# Shaping a nanobody interface against a Streptomyces DUF4145 protein

The nanobody covers a mostly helical surface of a DUF4145 domain-containing protein from Streptomyces, where a nonpolar patch of alanine, valine, proline and methionine is bordered by aromatic and charged side chains. All structures and binding outcomes here are computed, and none has been tested by experiment.

Target sequence: MPLPWNAAADQRLPFPVPDSRAHHFVTQYADMHELVKDLVVPAGVPEAAATVLSTTRELLRQSYYCYEFSTVAVMHSLIAVEIVLRDRIPDAGKKPLHQLIKQGADAGVLTERQAEYLDYGRKIRNGMAHGKTTHAAMPPAMAVPMVTTSFAIVSELCAAPA

Starting nanobody: EVQLVESGGGLVQPGGSLRLSCAASGFSEDSLGMSWVRQAPGKGLEWVATILRKGGARDYVDSVKGRFTISRDNAKKSLYLQMNSLRAEDTAVYYCARLEGFIGRFAYRGQGTLVTVSS

Structure prediction before any mutation:
């Protein structure tokens, strides 16, 4: 039921309703809770990375209402990985993410599979930055596993000895 | 190691239907999900659909939404793709893959099954 202000005012910003594409992905909003419940922020992560991971999980859950949030979640999760990866690369400095990924793989900080994942995510982010898509580049079904992988990478990087 | 065997491809007229199957032996319960990908002649691999292990959630590339349905039978360790309203641009070799293989290098995919949509 609409609120009075939107009945008398501009309705360009309606209250949220399920995204019309959500029914191809899940039956109801509660299904999104099931998908994200295991995305637990690892112990011992820097506060900045923990905040990014929590926001990522919420973006993914709310993609029920805005399909494009799934792509934003993937891109946002890369920030968390980058924060932690820079702490693990001795000469990180201001190097771009693609160089950090290569160095991490060469140094054994990242597995080859992890590096491929991060590089794929980086390419999605760069494609969005160049305006190459009018639709979600990473639909929720693909975004859930990619975000899950980002959580796992952060967990593994932060499990280093004291 | 997972062994994936695709079947059900063939020649079909535009507007027709096919049902692809994928049998997976040695299925890992740690897999995040299963996907269908395709490769048109002279093109790279394109993601088509994914079904997640949890919740039965599934999704599709925009060009096949409403026409294709992905499903799985966990007891039979099988993955399916129901393809309706087929178009010439759907012509490709279709592969099933573990989702991790899709993200990584498609290391865990079969040999594929050819779908040709032609008058």
């Amino acid at each position: 039921m609409p609120l009075p202000w939107n009945a008398a005012a501009d309705q360009r910003l309606p209250f949220p309703v399920p995204d019309s594409r959500a029914h191809h992905f899940v039956t109801q909003y509660a299904d999104m809770h099931e998908l994200v419940k295991d995305l637990v922020v690892p112990a011992g992560v820097p506060e900045a990375a923990a905040t990014v991971l929590s926001t990522t999980r919420e973006l993914l859950r709310q993609s029920y209402y805005c399909y494009e949030f799934s792509t934003v979640a993937v891109m946002h999760s890369l920030i968390a990985v980058e924060i932690v990866l820079r702490d693990r690369i001795p000469d990180a400095g201001k190097k771009p993410l693609h160089q950090l990924i290569k160095q991490g793989a060469d140094a054994g900080v990242l597995t080859e599979r992890q590096a491929e994942y991060l590089d794929y995510g980086r390419k999605i982010r760069n494609g969005m930055a160049h305006g190459k898509t009018t639709h979600a580049a990473m639909p929720p079904a693909m975004a859930v596993p990619m975000v899950t992988t980002s959580f796992a990478i952060v967990s593994e990087l932060c499990a280093a000895p004291a | 190691e997972v062994q994936l065997v695709e079947s059900g491809g063939g020649l079909v007229q535009p507007g027709g239907s096919l049902r692809l199957s994928c049998a997976a032996s040695g299925f890992s319960e740690d897999s995040l999900g299963m996907s269908w990908v395709r490769q048109a002649p002279g093109k790279g691999l394109e993601w088509v659909a994914t079904i997640l292990r949890k919740g039965g959630a599934r999704d599709y590339v925009d060009s096949v939404k409403g026409r294709f349905t992905i499903s799985r039978d966990n007891a039979k360790k099988s993955l399916y793709l129901q393809m309706n309203s087929l178009r010439a641009e759907d012509t490709a070799v279709y592969y099933c893959a573990r989702l991790e293989g899709f993200i990584g290098r498609f290391a865990y995919r079969g040999q594929g099954t050819l779908v040709t949509v032609s008058s």

Numbering runs sequentially along each chain, without an antibody numbering scheme. Residues belong to the nanobody unless marked as the target's.

At the start, L32 in CDR1, framework W47, T50 and L52 in CDR2, and L99 in CDR3 cover the patch around target A141, M142 and P145. K54 and R105 form salt bridges with target D38 and E116, respectively. Each candidate is built from and compared with the reference, the best design so far.

## 1. D59F + F102S

Variant D59F + F102S, modeled against the target, shows a loss in affinity. In the reference, D59 in CDR2 hydrogen bonds to target Y67 and rests against target A141, while F102 in CDR3 has no steady partner. Phenylalanine cannot make that hydrogen bond, but the candidate has no reliable placement on the target, so the cause is uncertain.

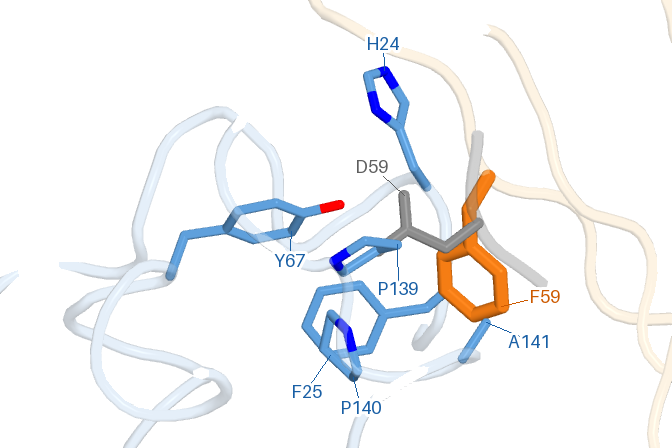
D59F is shown near target Y67 and A141, with the old side chain gray, the new one orange and target residues blue. Only one of the repeated predictions is pictured each time, with dashes for its possible hydrogen bonds; the text goes by what most predictions agree on, which may be fewer bonds.

## 2. L52F + Y108F

For L52F + Y108F, the predicted binding verdict is unfavorable. L52 fits against target A141, V144 and P145, whereas Y108 in CDR3 only grazes target R113. A rigid ring may fit the patch less well than leucine, though the new contacts are unresolved and neither change is isolated.

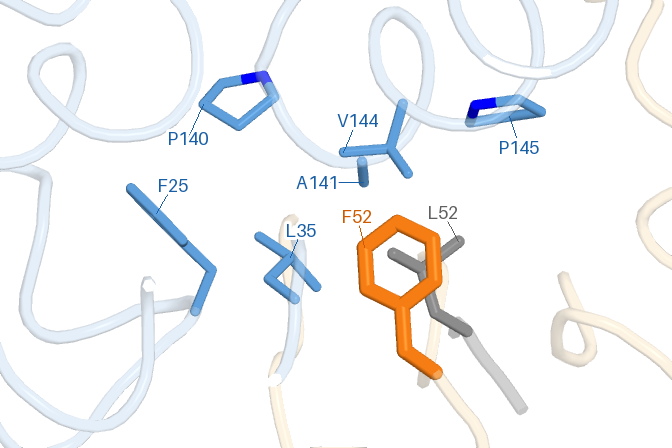
L52F is shown beside target A141, V144 and P145.

## 3. D59K + Y108F

Under D59K + Y108F, the interface is expected to become weaker. Lysine replaces the short, acidic partner of target Y67 with a long, positive chain, and position 108 loses its hydroxyl. Either could matter, and the model settles on no dependable arrangement.

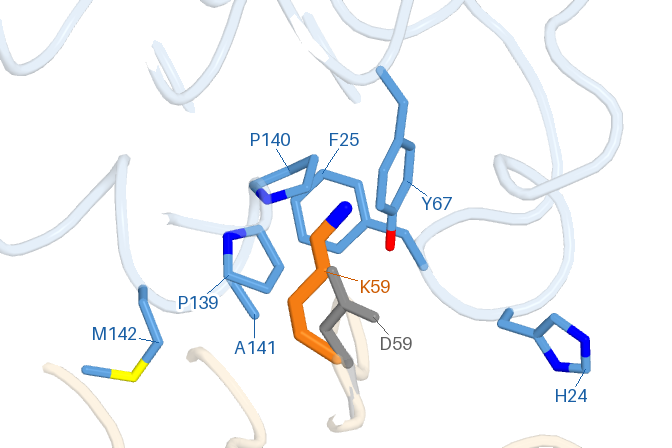
D59K is overlaid on the reference pose near target Y67 and A141.

## 4. L52N + A57L + R58L

Think of L52N + A57L + R58L as a predicted downgrade to binding. Within CDR2, A57 lies against target F25 and L35, and R58 skims target H24, F25 and A141. Polar asparagine may suit the nonpolar surroundings of L52 poorly, or L57 may crowd its neighbors, but the complex is too uncertain to tell.

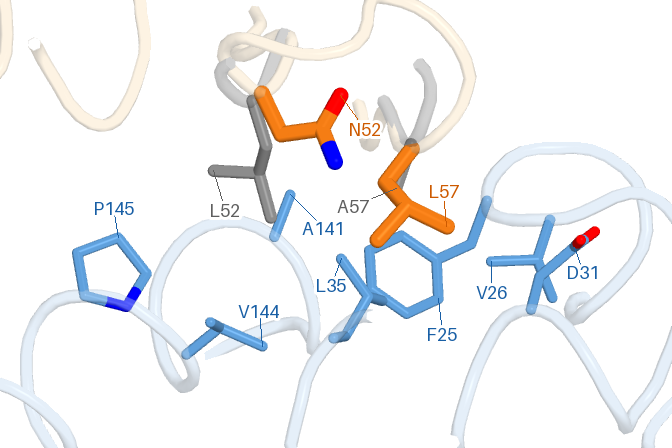
A57L and L52N are overlaid on the reference pose near target F25, L35 and V144.

## 5. R58Y + D59Y

Once R58Y + D59Y is made, the modeled interaction is undermined. Two large rings replace adjacent charged residues, including the partner of target Y67. Excess bulk is a plausible cause, although no trustworthy new contacts emerge.

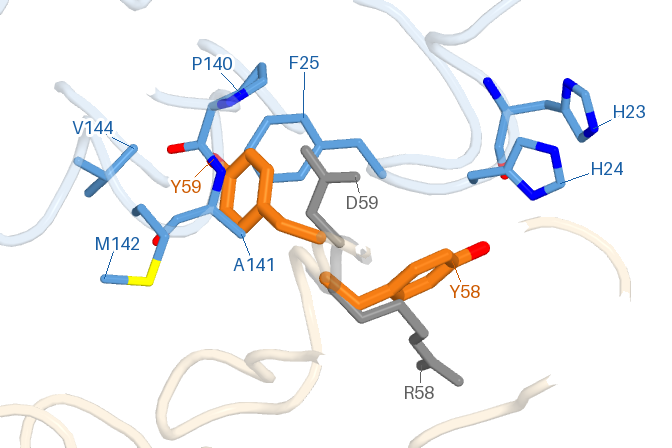
R58Y and D59Y are overlaid on the reference pose near target H24, F25 and A141.

## 6. G55L + G104V

All told, the G55L + G104V variant is predicted to bind far more strongly. Neither glycine has a steady contact. Now L55 in CDR2 lies along target D31, E34 and L35, and V104 in CDR3 covers target P145 and M146. K54 also gains contact with target L35, while D59 leaves target A141 and E100 loses a backbone hydrogen bond to target R113.

Burying more nonpolar surface probably outweighs those losses, though the credit cannot be divided between the changes. Both carry forward in the new reference.

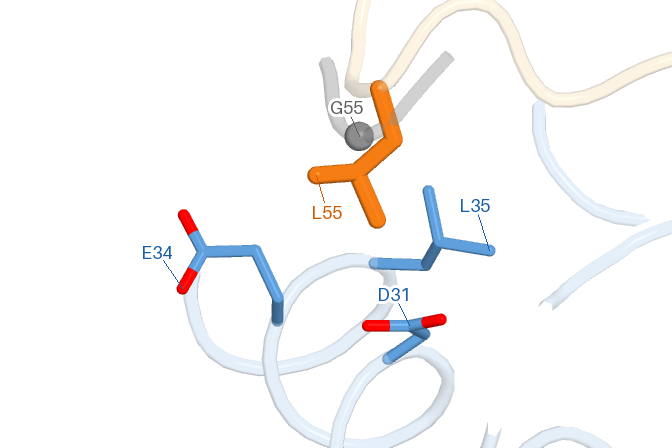
G55L is shown beside target D31, E34 and L35.

## 7. L52G + I103V

Variant L52G + I103V shows a large computed loss in affinity. In the reference, L52 touches target F25, A141, V144 and P145, while I103 in CDR3 only brushes the surface. No reliable complex results, but stripping away the well-seated leucine seems the likelier cause.

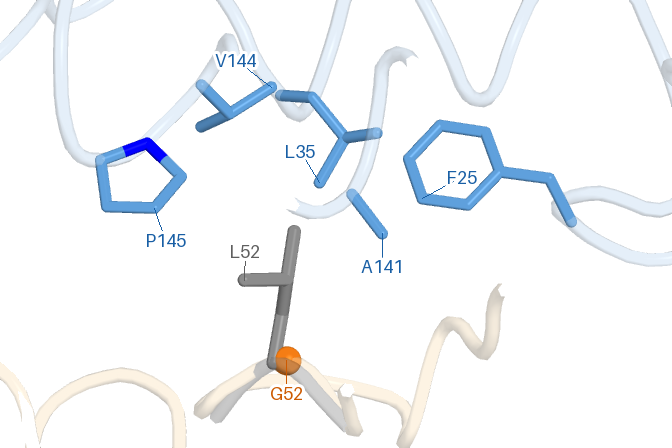
L52G is overlaid on the reference pose near target F25, V144 and P145.

## 8. D59M + F102H

For D59M + F102H, the predicted verdict is strongly unfavorable. Methionine removes the carboxylate facing target Y67. F102, which in this reference meets target A152 and makes a backbone hydrogen bond to target T149, becomes smaller and more polar. The candidate cannot be placed with confidence, and either change may contribute.

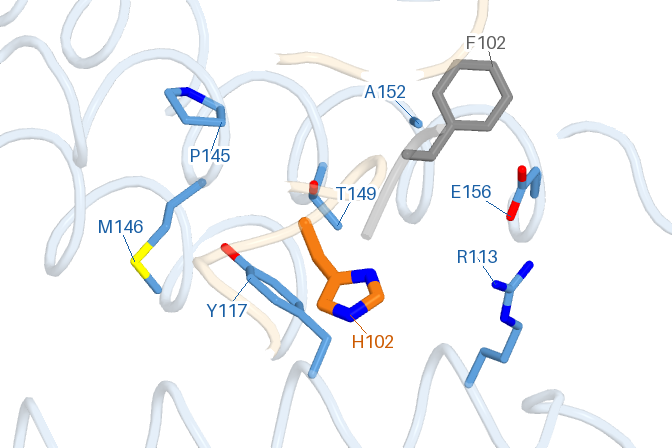
F102H is overlaid on the reference pose near target T149 and A152.

## 9. D59V + I103D

Under D59V + I103D, the interface is expected to become much weaker. The valine side chain cannot hydrogen bond to target Y67, and aspartate puts a charge where I103 lightly meets target R113, Q114 and T149. Without a dependable structure, the contacts cannot settle the cause.

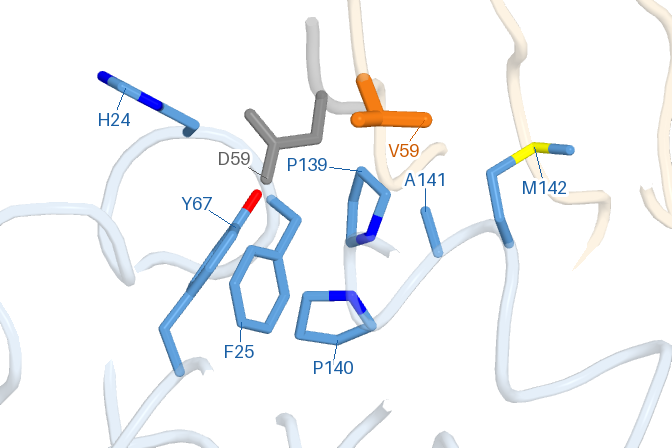
D59V is shown near target Y67, P139 and A141.

## 10. L32W + I103H + F106M

Think of L32W + I103H + F106M as a downgrade to modeled binding. W32 reaches the same target residues as leucine, P145 and T148, so its size brings no new partner. In CDR3, H103 has no steady contact, M106 loses the hold F106 has on target M142, and R105 loses its salt bridge. These losses together may explain the decline.

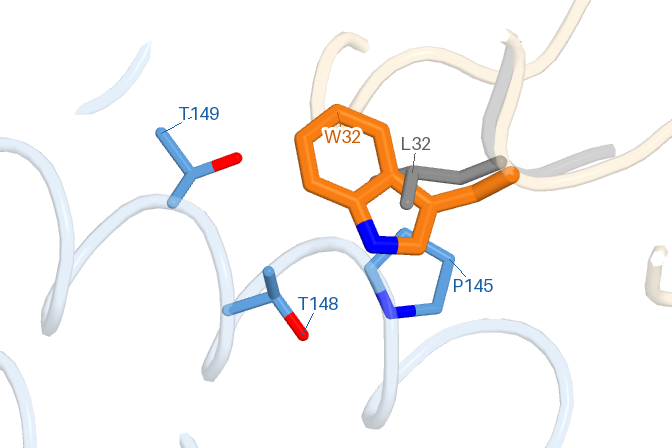
L32W is shown beside target P145, T148 and T149.

## 11. L55G + R58T

Once L55G + R58T is made, the predicted interaction is severely undermined. Glycine removes the side chain covering target D31, E34 and L35, and the nanobody's placement becomes uncertain. Since R58 makes only glancing contacts, the missing leucine is the stronger suspect.

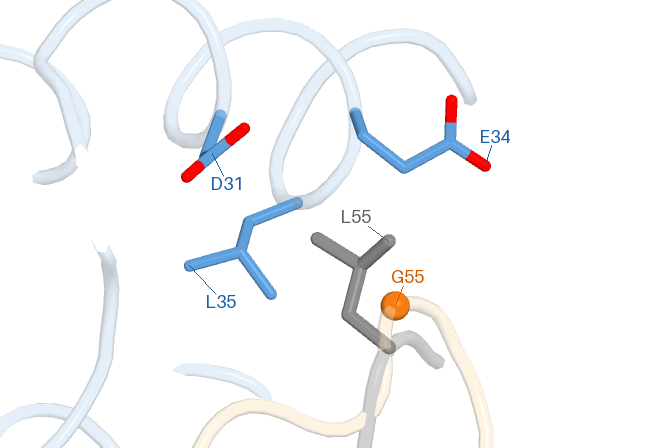
L55G is shown beside target D31, E34 and L35.

## 12. L52V + R58Y + Y108W

All told, L52V + R58Y + Y108W is predicted to bind far more weakly. Valine shortens the reach of position 52, tyrosine puts a ring at 58, and tryptophan replaces Y108, which in this reference hydrogen bonds to target R113. The new contacts are unresolved. Larger, smaller and polar replacements for L52 all accompany losses, suggesting that leucine's shape matters.

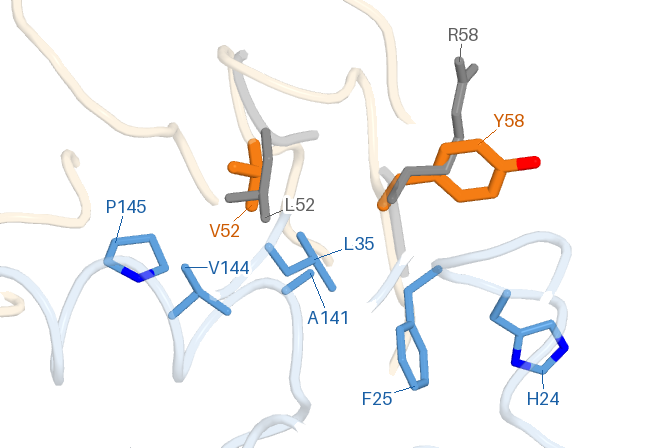
L52V and R58Y are shown near target H24, F25 and V144.

## 13. R58T + V104P

Variant R58T + V104P, modeled against the target, loses affinity. T58 skims target H24 and F25 much as arginine does, but P104 leaves target P145 and M146 for target Y120. Proline's restricted backbone may reshape CDR3: G101 gains a backbone hydrogen bond to target T149, and F102 and I103 reach target R113 and Y120, respectively. These additions apparently fail to make up for leaving the nonpolar patch.

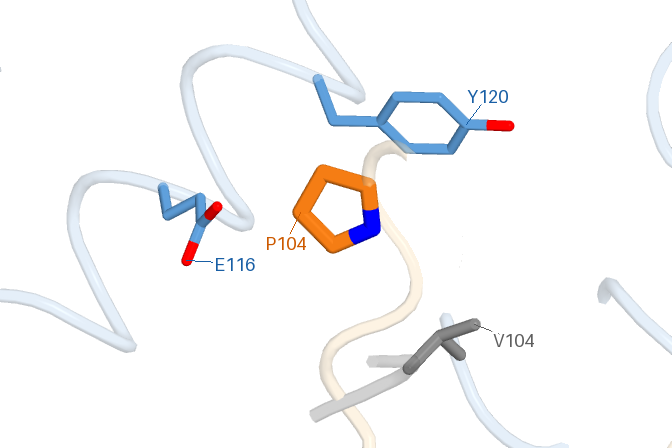
V104P is shown near target E116 and Y120, with the reference laid onto the new pose.

## 14. G101L + I103N

For G101L + I103N, the predicted binding verdict is favorable. In CDR3, L101 settles against target T148 and T149, where glycine has no steady contact, while N103 gives up only marginal ones. F102 gains target R113, Q114 and T149, although L99 loses target P145. Leucine plausibly helps by covering the threonines' nonpolar parts, but its effect is not isolated. Both changes enter the reference.

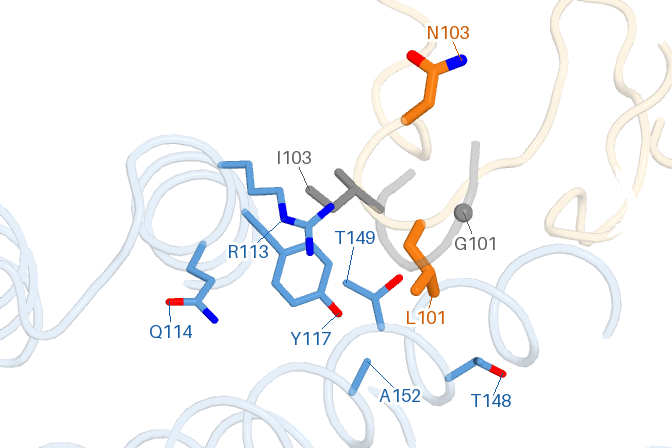
G101L and I103N are shown near target R113, T148 and T149.

## 15. D59G + F102Y + R105H

Under D59G + F102Y + R105H, the interface is expected to become stronger. Y102 keeps the ring's contacts with target R113, Q114, T149 and I153, loses target Y117, and adds a hydrogen bond to target E156, a natural partner for a hydroxyl. G59 gives up the bond to target Y67, and H105 stays against target Y120 without the salt bridge to target E116.

Nearby, L99 regains target P145 and L101 reaches target A152, while V104 leaves target Y120. The two lost polar links thus appear dispensable in this combination. All three changes carry forward.

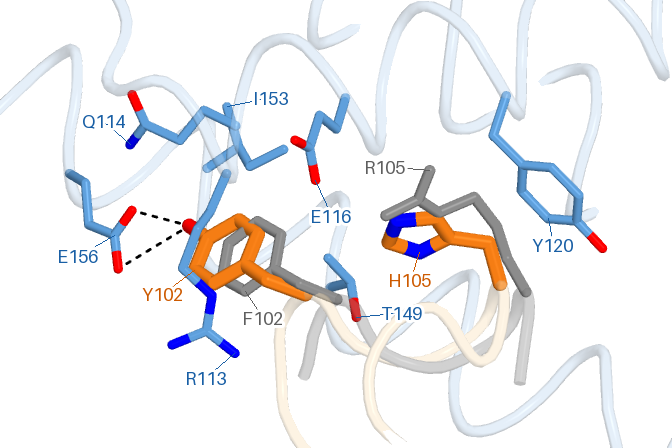
F102Y and R105H are shown near target E116, Y120, I153 and E156.

## 16. A57Y + V104M + Y108Q

Think of A57Y + V104M + Y108Q as a large predicted downgrade. Where alanine meets only target F25, Y57 adds target V26, D31 and L35, hydrogen bonding to the aspartate. However, L55 loses target D31 and L35, and L99 loses target P145. M104 keeps valine's partners, and Q108 remains marginal. Tyrosine may be displacing L55 from a shared surface, so a residue's new contacts must be weighed against its neighbors' losses.

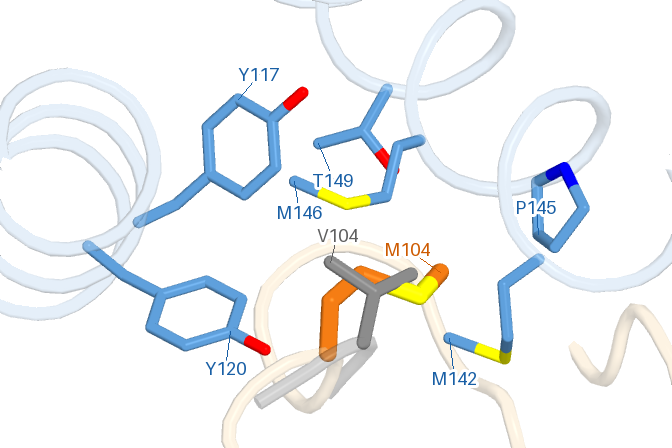
V104M is shown beside target Y117, P145 and M146.

## What the target wants from a binder

The best design is candidate 15, predicted to bind far better than the start. It carries G55L + D59G + G101L + F102Y + I103N + G104V + R105H.

Final sequence: EVQLVESGGGLVQPGGSLRLSCAASGFSEDSLGMSWVRQAPGKGLEWVATILRKLGARGYVDSVKGRFTISRDNAKKSLYLQMNSLRAEDTAVYYCARLELYNVHFAYRGQGTLVTVSS

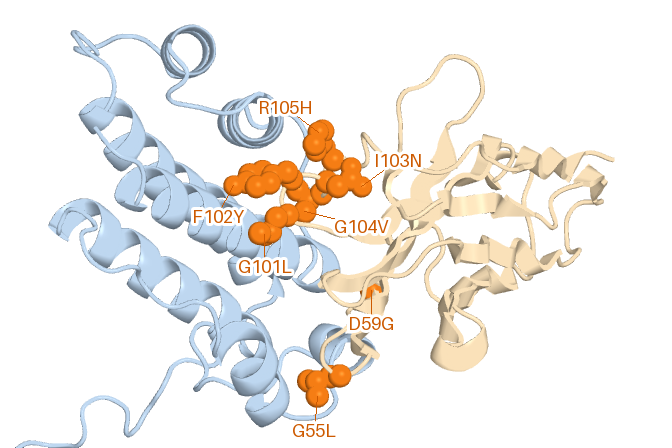
The final complex shows the target in pale blue and the nanobody in pale orange, with side chains that differ from the start as orange spheres.

The predictions favor mostly nonpolar coverage of the patch around target M142 and P145, supplied by L32, W47, T50, L52, L99, V104 and F106. In CDR2, they favor leucines at 52 and 55, a small residue at 57, and K54 paired with target D38. In CDR3, they favor leucine at 101 against target T148, T149 and A152, and a tyrosine at 102 that reaches target E156. Position 103 can be polar, and 105 accepts histidine.

Because the changes come in groups, the cautions are inferences. The predictions argue against replacing L52, removing L55 or F106, crowding position 57, or putting proline at 104. At 59, they accept aspartate or glycine, while every candidate with a bulkier or beta-branched side chain there fares worse.